The target is a stress-response A/B barrel domain-containing protein from the Bacteroidota/Chlorobiota group; the chain shown may be one domain of it.

Target sequence: MKIRYLLFLGVIFLSACQSPQQEPAPSDAEATVGLLQHNVYFYLNEDVTEDQIADFEAGLEKLMSIEEIHSYQLGVPGSTEEREVTDHSFGYSIFSWFKTMEDYEIYAEHPTHLEFIDEYSSLWADVKVYDSEVISASE

The site is a helical surface running roughly from Y104 to E119. It mixes acidic residues (E105, E109, E115, D118, E119) with hydrophobic ones (I106, A108, P111, L114, I117), so a binder meets both negative charge and greasy patches.

The binder is a nanobody, numbered sequentially along the chain shown.

Starting binder sequence: QVQLQESGGGLVQAGGSLRLSCVASGRTLSDDVMVWFRQAPGKERKFVAAIGLVRIYYAESVKGRFTISRDNAKNTVHLQMNSLKPEDTAVYYCHSFNYSTYEQYWGKGTQVTVSS

The two are predicted to dock like this:
């Protein structure tokens, strides 16, 4: 025997006040079209300690708190196979998006960014930066 | 050979004022973010003020008392320090940063001592 009623429900009364449909917000991918994508790869010194790495991660999180950053993703090398075109030798990646060039410039000169460089630049051997304008995106 | 040279430090009583200057040679500062940091004995170096290409920034502890300015024609940045407190006692460092090239330079610092 099955018991499924019902709960359907259903029905809430739709008074007239609930009728207007709101368009859904754009997806995160669609919201990035036209933004500056600022992708940074940090190559850490071979002698950094686990405590220094934990401190660096906390520093990255503080850096990403800067208001002018629209959104960000913090990453480590992925678990893909090593190939000639793949670089797994970085320690951390930050991908960040900016709505305007002015927001990026404010980020670049921001005190939190200046303190991050002062506190942590001795931990990296190299930094690679790739800046792109987003021209299309999908969900 | 790029050099940043701070001047204007010294001993002053609480409530007094000092004006720090930082003059650059070997590099034009007009495209740099110019920054003052300070370091009290036994403590970490801390941000004080910056004058960027877009905005001016102050640490909360100095806002309203300190004013940063630059004179690009003289390749100089200043820090006017008013209403000084004993807690402002530190070595003050001038720092230049160019976020397009990632070049940065530090001065050797100037001592500021505020007595009660």
């Amino acid at each position: 025997m099955k018991i499924r009623y019902l709960l359907f429900l259903g029905v809430i009364f739709l008074s007239a006040c609930q009728s207007p449909q709101q368009e859904p917000a754009p997806s995160d991918a669609e919201a990035t079209v036209g933004l500056l994508q600022h992708n940074v790869y940090f190559y850490l010194n071979e002698d950094v300690t686990e405590d220094q790495i934990a401190d660096f991660e906390a520093g990255l999180e503080k850096l990403m708190s800067i208001e002018e950053i629209h959104s960000y993703q913090l990453g480590v090398p992925g678990s893909t196979e090593e190939r000639e075109v793949t670089d797994h030798s970085f320690g951390y990646s930050i991908f960040s998006w900016f709505k305007t060039m002015e927001d990026y410039e404010i980020y670049a000169e921001h005190p939190t960014h200046l303190e991050f460089i002062d506190e942590y630049s001795s931990l990296w051997a190299d930094v690679k930066v790739y800046d792109s304008e987003v021209i299309s995106a999908s969900e | 050979q790029v050099q940043l040279q701070e001047s204007g430090g010294g001993l002053v009583q609480a409530g007094g004022s000092l004006r720090l200057s930082c003059v650059a040679s070997g590099r034009t500062l007009s495209d740099d973010v110019m920054v003052w940091f300070r370091q009290a004995p036994g403590k970490e170096r801390k941000f004080v003020a910056a004058i960027g290409l877009v905005r001016i920034y102050y640490a909360e502890s100095v806002k309203g008392r300190f004013t940063i300015s630059r004179d690009n024609a003289k390749n100089t940045v200043h820090l006017q320090m008013n209403s000084l407190k004993p807690e402002d006692t530190a070595v003050y460092y001038c720092h230049s940063f160019n976020y397009s090239t990632y070049e940065q330079y530090w001065g050797k610092g100037t001592q500021v001592t505020v007595s009660s």

In the starting model, binder residues V33, V35, F37 and F97 gather around the target's L114, while F47 covers P111 and E115. Binder R45 forms a salt bridge with the target's D118. CDR2 lies along E109 and I106, and Y99 in CDR3 rests against E105 and A108. All of this is computed: no binder described here has been made or tested, and both the structures and the effects on binding are predictions.

Problem: Binder S100 sits in CDR3 and has no lasting contact with the target. What does S100R do?

Solution: The substitution is predicted to be beneficial, and the variant becomes the running best. R100 now forms a salt bridge with the target's E105. Attraction between opposite charges is a plausible contributor, though the contact alone doesn't show how much it matters.

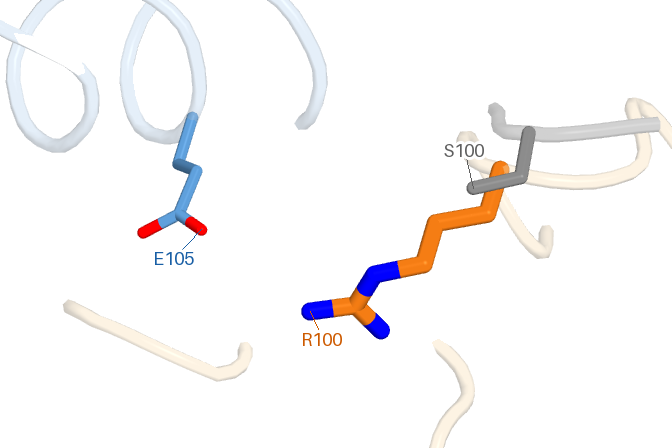
Close-up of S100R, with the old side chain in gray, the new one in orange and the target's E105 in blue. Dashes in these pictures mark polar contacts in a single prediction; the description keeps to bonds found in a majority of the models.

Problem: The next variant combines T28D+R55G+Q104H. Binder T28, in CDR1, has no steady contact. R55, in CDR2, has a salt bridge to the target's E68, lies against I106, and hydrogen-bonds to E109 through its backbone. Q104, in CDR3, only grazes I117. What is the net effect?

Solution: Against the running best, the trio is predicted to be neutral, so it is not carried forward. D28 still touches nothing steadily, and G55 keeps only the backbone hydrogen bond. H104 settles against the target's I117 and S121. That new contact may offset what R55 gives up, but the three effects can't be separated here.

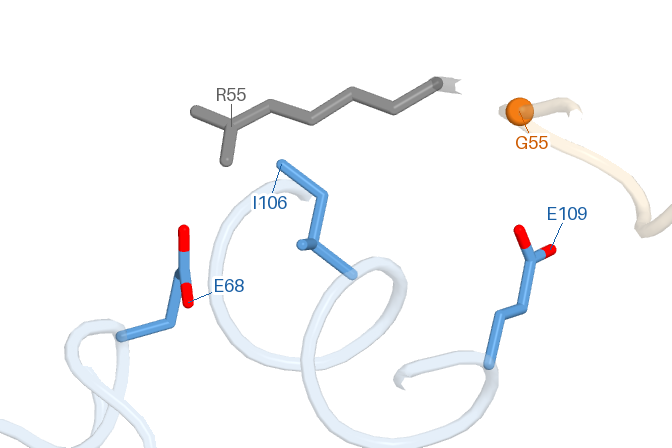
Close-up of R55G, with the target's E68, I106 and E109.

Problem: Binder Y57, in CDR2, hydrogen-bonds to the target's E109 and lies against both E109 and P111. Can a purely hydrophobic side chain replace it, as in Y57L?

Solution: No: Y57L is predicted to be strongly deleterious, and the running best stands. L57 still touches P111 but loses E109, and R55 nearby loses its salt bridge to the target's E68. Leucine is smaller than tyrosine and can't hydrogen-bond through its side chain, which may be part of the cost.

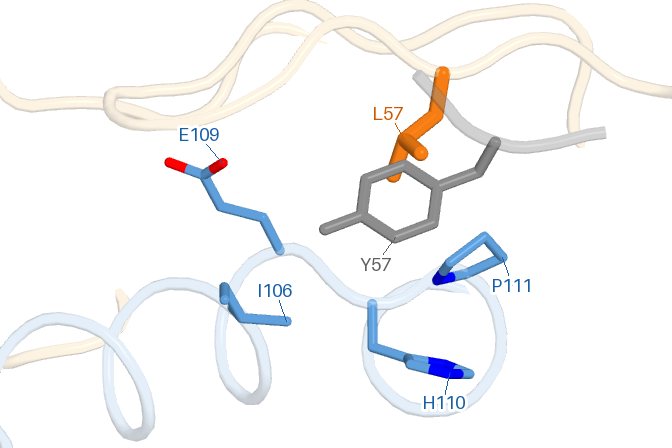
Close-up of Y57L, with the target's I106, E109, H110 and P111.

Problem: The same tyrosine, with the same contacts to the target's E109 and P111, is now swapped for an acid: Y57E. How does a negative charge fare beside an acidic helix?

Solution: This variant is predicted to be neutral, and the running best is unchanged. E57 keeps P111 and loses E109, just as L57 does, and V54 also lets go of I106 and E109. The contacts therefore don't explain why glutamate is tolerated where leucine is not.

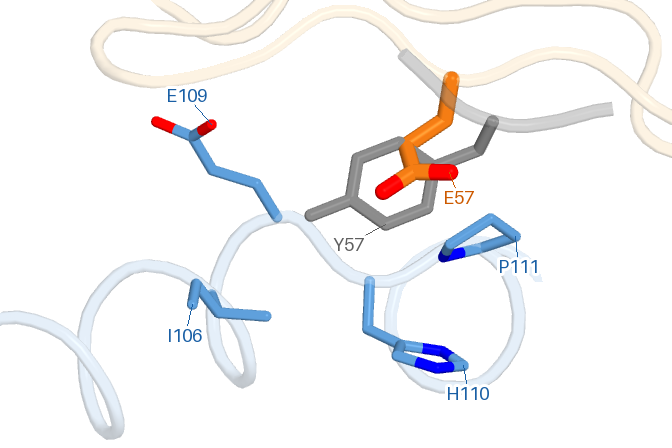
Close-up of Y57E, with the target's I106, E109, H110 and P111.

Problem: Binder V33, in CDR1, lies against the target's E109. What follows from V33P?

Solution: The substitution is predicted to be deleterious and is dropped. P33 still touches E109, so the direct contact isn't what changes. Elsewhere, Y99 and R100 both lose their contacts with the target's E105. Proline's ring stiffens the backbone, which may suit this loop poorly.

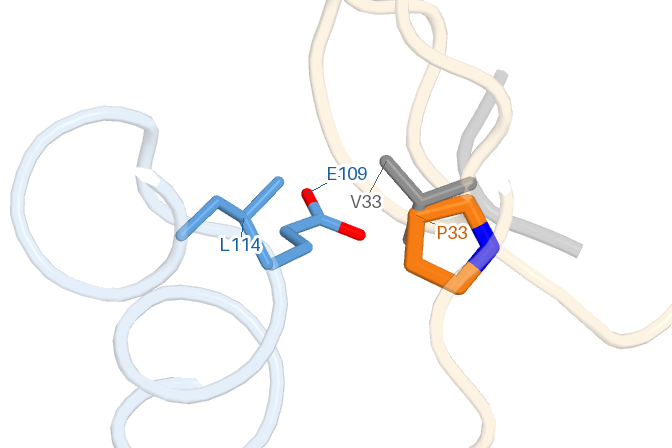
Close-up of V33P, with the target's E109 and L114.

Problem: Binder Y102, in CDR3, has only a slight contact with the target's H113. Does Y102D matter?

Solution: It is predicted to be beneficial, and this variant, which retains R100, is the new running best. Yet D102 makes no steady contact of its own. Elsewhere Y57 gains the target's H110 while V35 loses L114. Nothing in these contacts clearly accounts for the improvement.

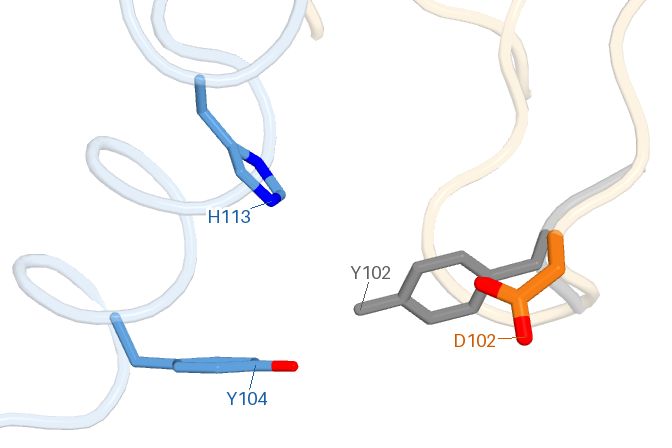
Close-up of Y102D, with the target's Y104 and H113.

Problem: Consider L29F+L53N+R55G. Binder L29, in CDR1, touches nothing steadily. L53, in CDR2, hydrogen-bonds to the target's E109 through its backbone. R55 does the same, and its side chain also reaches E68 and I106. What happens when all three change?

Solution: Together they are predicted to be beneficial, and all three join the running best. F29 makes no steady contact, while N53 and G55 keep their backbone hydrogen bonds to E109. The salt bridge to E68 is gone, but V35 and F47 now rest on the target's L114, and F37 on D118. Better hydrophobic cover of L114 may help; which substitution deserves the credit is unknown.

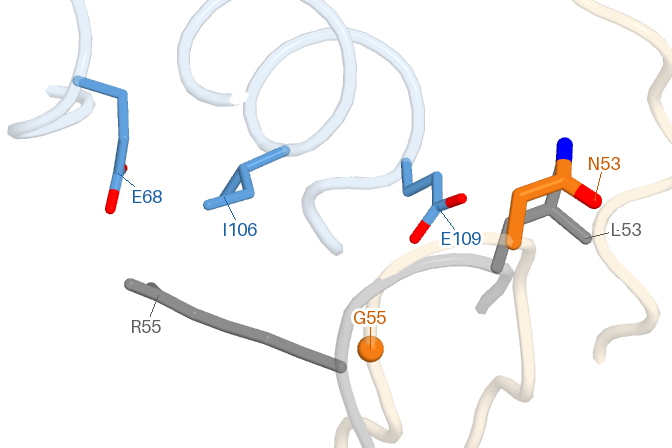
Close-up of R55G and L53N, with the target's E68, I106 and E109.

Problem: In the new running best, binder Y57 still hydrogen-bonds to the target's E109 and touches P111. Would a positive charge do better there, as in Y57R?

Solution: Y57R is predicted to be neutral, so Y57 stays. R57 keeps P111 and drops its contacts with E109, while N53 picks up a hydrogen bond to that same glutamate. Positive charge should suit an acidic surface, but glutamate was also neutral here, so the sign of the charge doesn't seem decisive.

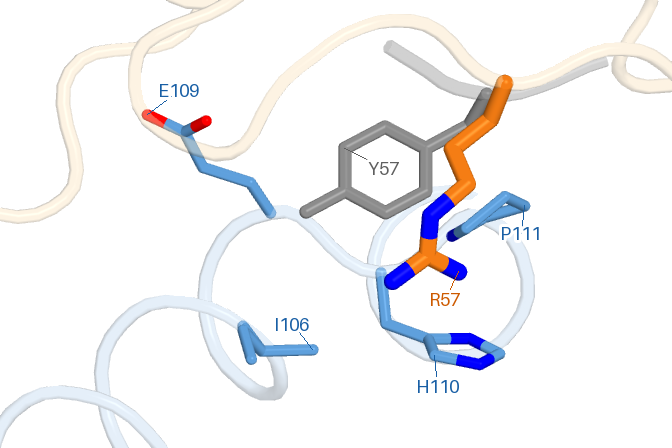
Close-up of Y57R, with the target's I106, E109, H110 and P111.

Problem: Binder Y99, in CDR3, hydrogen-bonds to the target's E105 and lies against E105, A108 and E109. How much survives in Y99V?

Solution: Very little, it seems: the substitution is predicted to be strongly deleterious, and the running best holds. V99 touches only A108, and R100 loses its salt bridge to E105. Valine is smaller than tyrosine and has no hydroxyl, so it probably can't cover the helix or satisfy its polar groups as well.

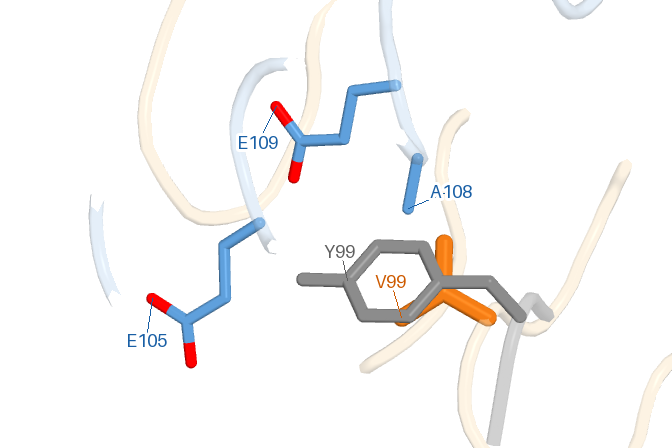
Close-up of Y99V, with the target's E105, A108 and E109.

Problem: Binder Q104, near the end of CDR3, just brushes the target's I117. What does Q104H do on its own?

Solution: Its effect is predicted to be neutral, and Q104 is kept. H104 rests more firmly against I117, and F97 gains contact with the target's H113. The extra contact brings no predicted gain, perhaps because this position contributes little either way.

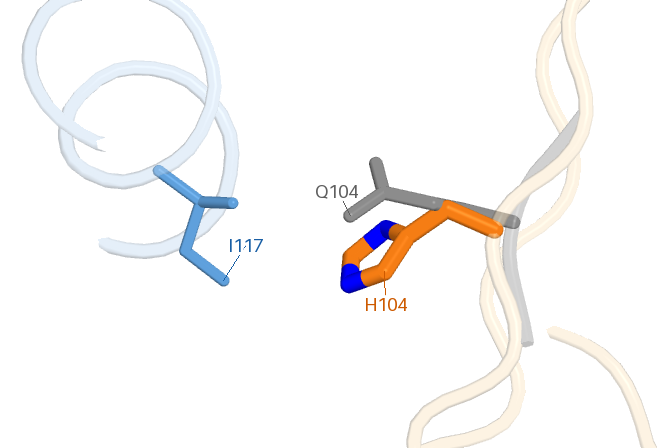
Close-up of Q104H, with the target's I117.

Problem: Y57F keeps the aromatic ring of binder Y57 but removes its hydroxyl, and with it the hydrogen bond to the target's E109. Is that bond needed?

Solution: Apparently not, since the variant is predicted to be neutral. The running best remains as it was. F57 still covers P111, though it no longer lies against E109, and N53 gains a hydrogen bond to that residue. That neighboring bond may compensate for the lost hydroxyl.

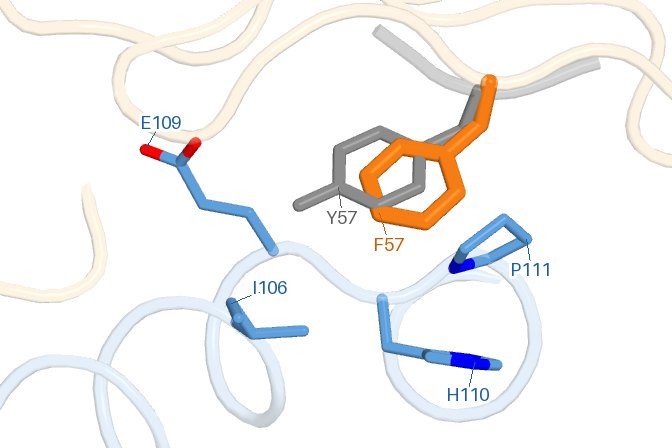
Close-up of Y57F, with the target's I106, E109, H110 and P111.

Problem: Binder G52, in CDR2, comes only lightly against the target's E109. Is there room for a side chain, as in G52L?

Solution: G52L is predicted to be strongly deleterious and is not adopted. The model doesn't place this variant reliably, so no new contacts can be read from it. Glycine has no side chain, and the bulk of leucine probably doesn't fit where CDR2 meets the helix.

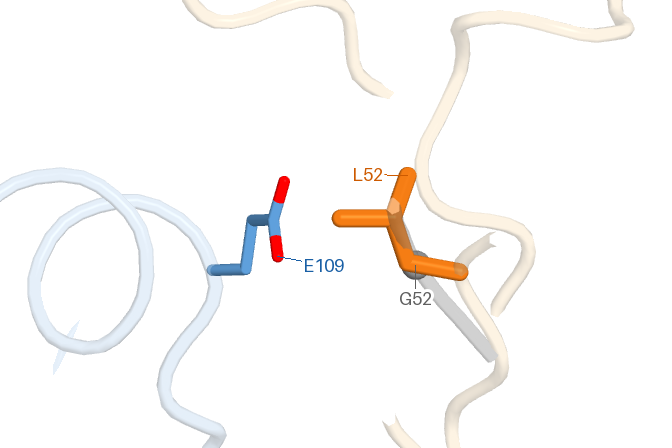
Close-up of G52L, with the target's E109.

Problem: A bulkier CDR2 comes from A50W+G52Y+V54F. Binder A50 lightly meets the target's L114, and G52 lightly meets E109. V54 lies against E105 and I106 and hydrogen-bonds to E109 through its backbone. What do three large aromatic rings do?

Solution: The combination is predicted to be strongly deleterious, leaving the running best in place. Again the binding pose is too uncertain to give new contacts. Excess size is the likely problem, in line with G52L, but the shares of W50 and F54 remain unknown.

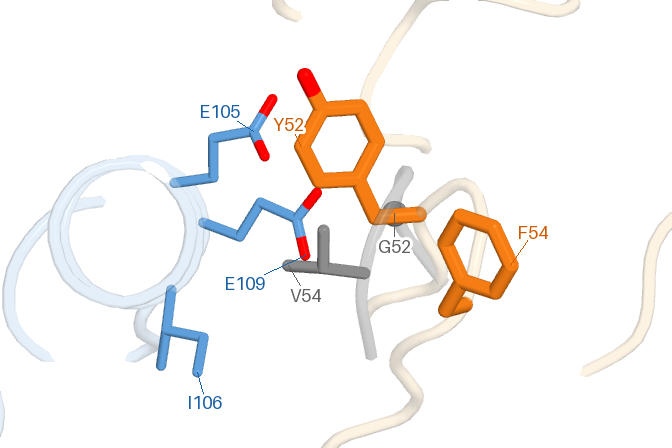
Close-up of V54F and G52Y, the variant laid onto the earlier design's pose, with the target's E105, I106 and E109.

Problem: Binder R100 holds a salt bridge with the target's E105. What if the charge goes but a polar side chain stays, as in R100Q?

Solution: R100Q is predicted to be neutral, and R100 is retained. Q100 makes no steady contact with the target. The salt bridge therefore doesn't look essential in this background, whatever it adds when arginine replaces serine.

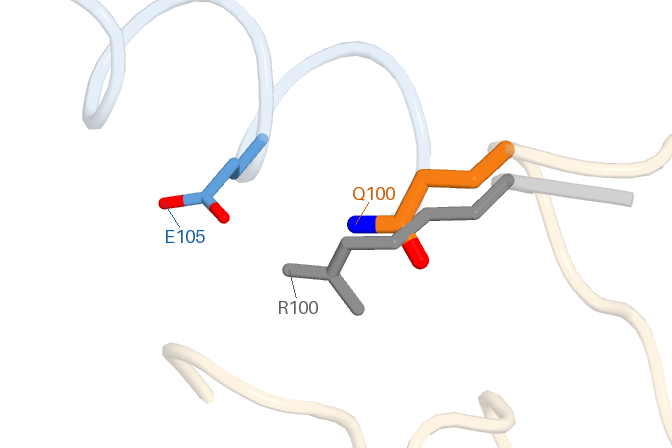
Close-up of R100Q, with the target's E105.

Problem: Binder F97, in CDR3, lies against the target's L114 and I117. Can F97P hold that patch?

Solution: The prediction is strongly deleterious, and F97 stays. P97 has only a faint contact with L114 and none with I117, while Y99 loses E105 and E109. Proline is smaller and not aromatic, so it likely leaves the hydrophobic patch poorly covered.

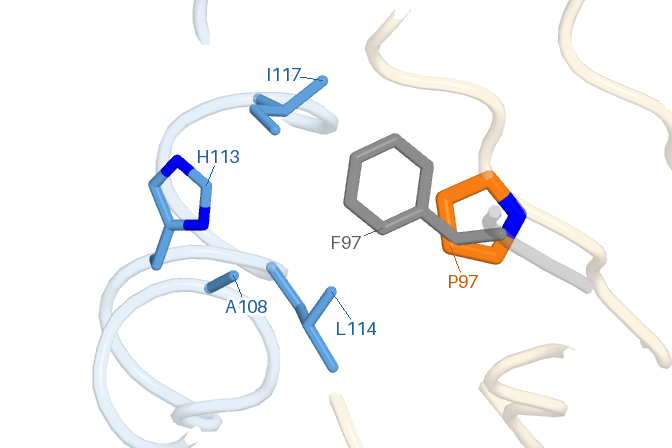
Close-up of F97P, with the target's A108, H113, L114 and I117.

The overall best is therefore the running best that carries S100R+Y102D+L29F+L53N+R55G. It is predicted to be a large improvement on the starting design.

Final binder sequence: QVQLQESGGGLVQAGGSLRLSCVASGRTFSDDVMVWFRQAPGKERKFVAAIGNVGIYYAESVKGRFTISRDNAKNTVHLQMNSLKPEDTAVYYCHSFNYRTDEQYWGKGTQVTVSS

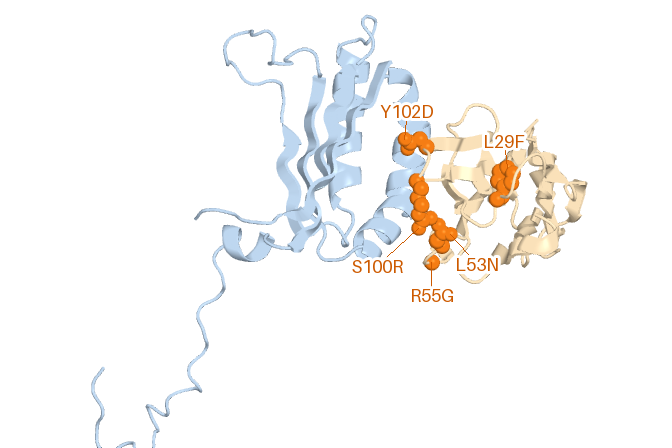
The whole final complex, with the target in pale blue, the binder in pale orange, and the side chains that differ from the start as orange spheres.

What does this target want from a binder? The predictions favor a large aromatic side chain at binder position 97, to cover the target's L114 and I117, and a tyrosine at 99, to meet E105, A108 and E109. Proline at 97 and valine at 99 are the changes to avoid. V35, F37, F47 and W106 add hydrophobic cover, and R45 pairs with D118, but none of these is tested by substitution.

CDR2 should stay slim where it meets the helix. Glycine is favored at 52, while large residues at 50 and 54 are suspect only as part of a combination. N53 and G55 are favored together with F29, not individually proven. Position 57 accepts tyrosine, phenylalanine, glutamate or arginine, but not leucine, for reasons the contacts leave open.

At 33, valine is preferred to proline. At 100, arginine improves on serine, yet glutamine does about as well as arginine in the later background, so a salt bridge to E105 is welcome rather than required. Aspartate is favored over tyrosine at 102 without a clear cause, and 104 takes glutamine or histidine equally.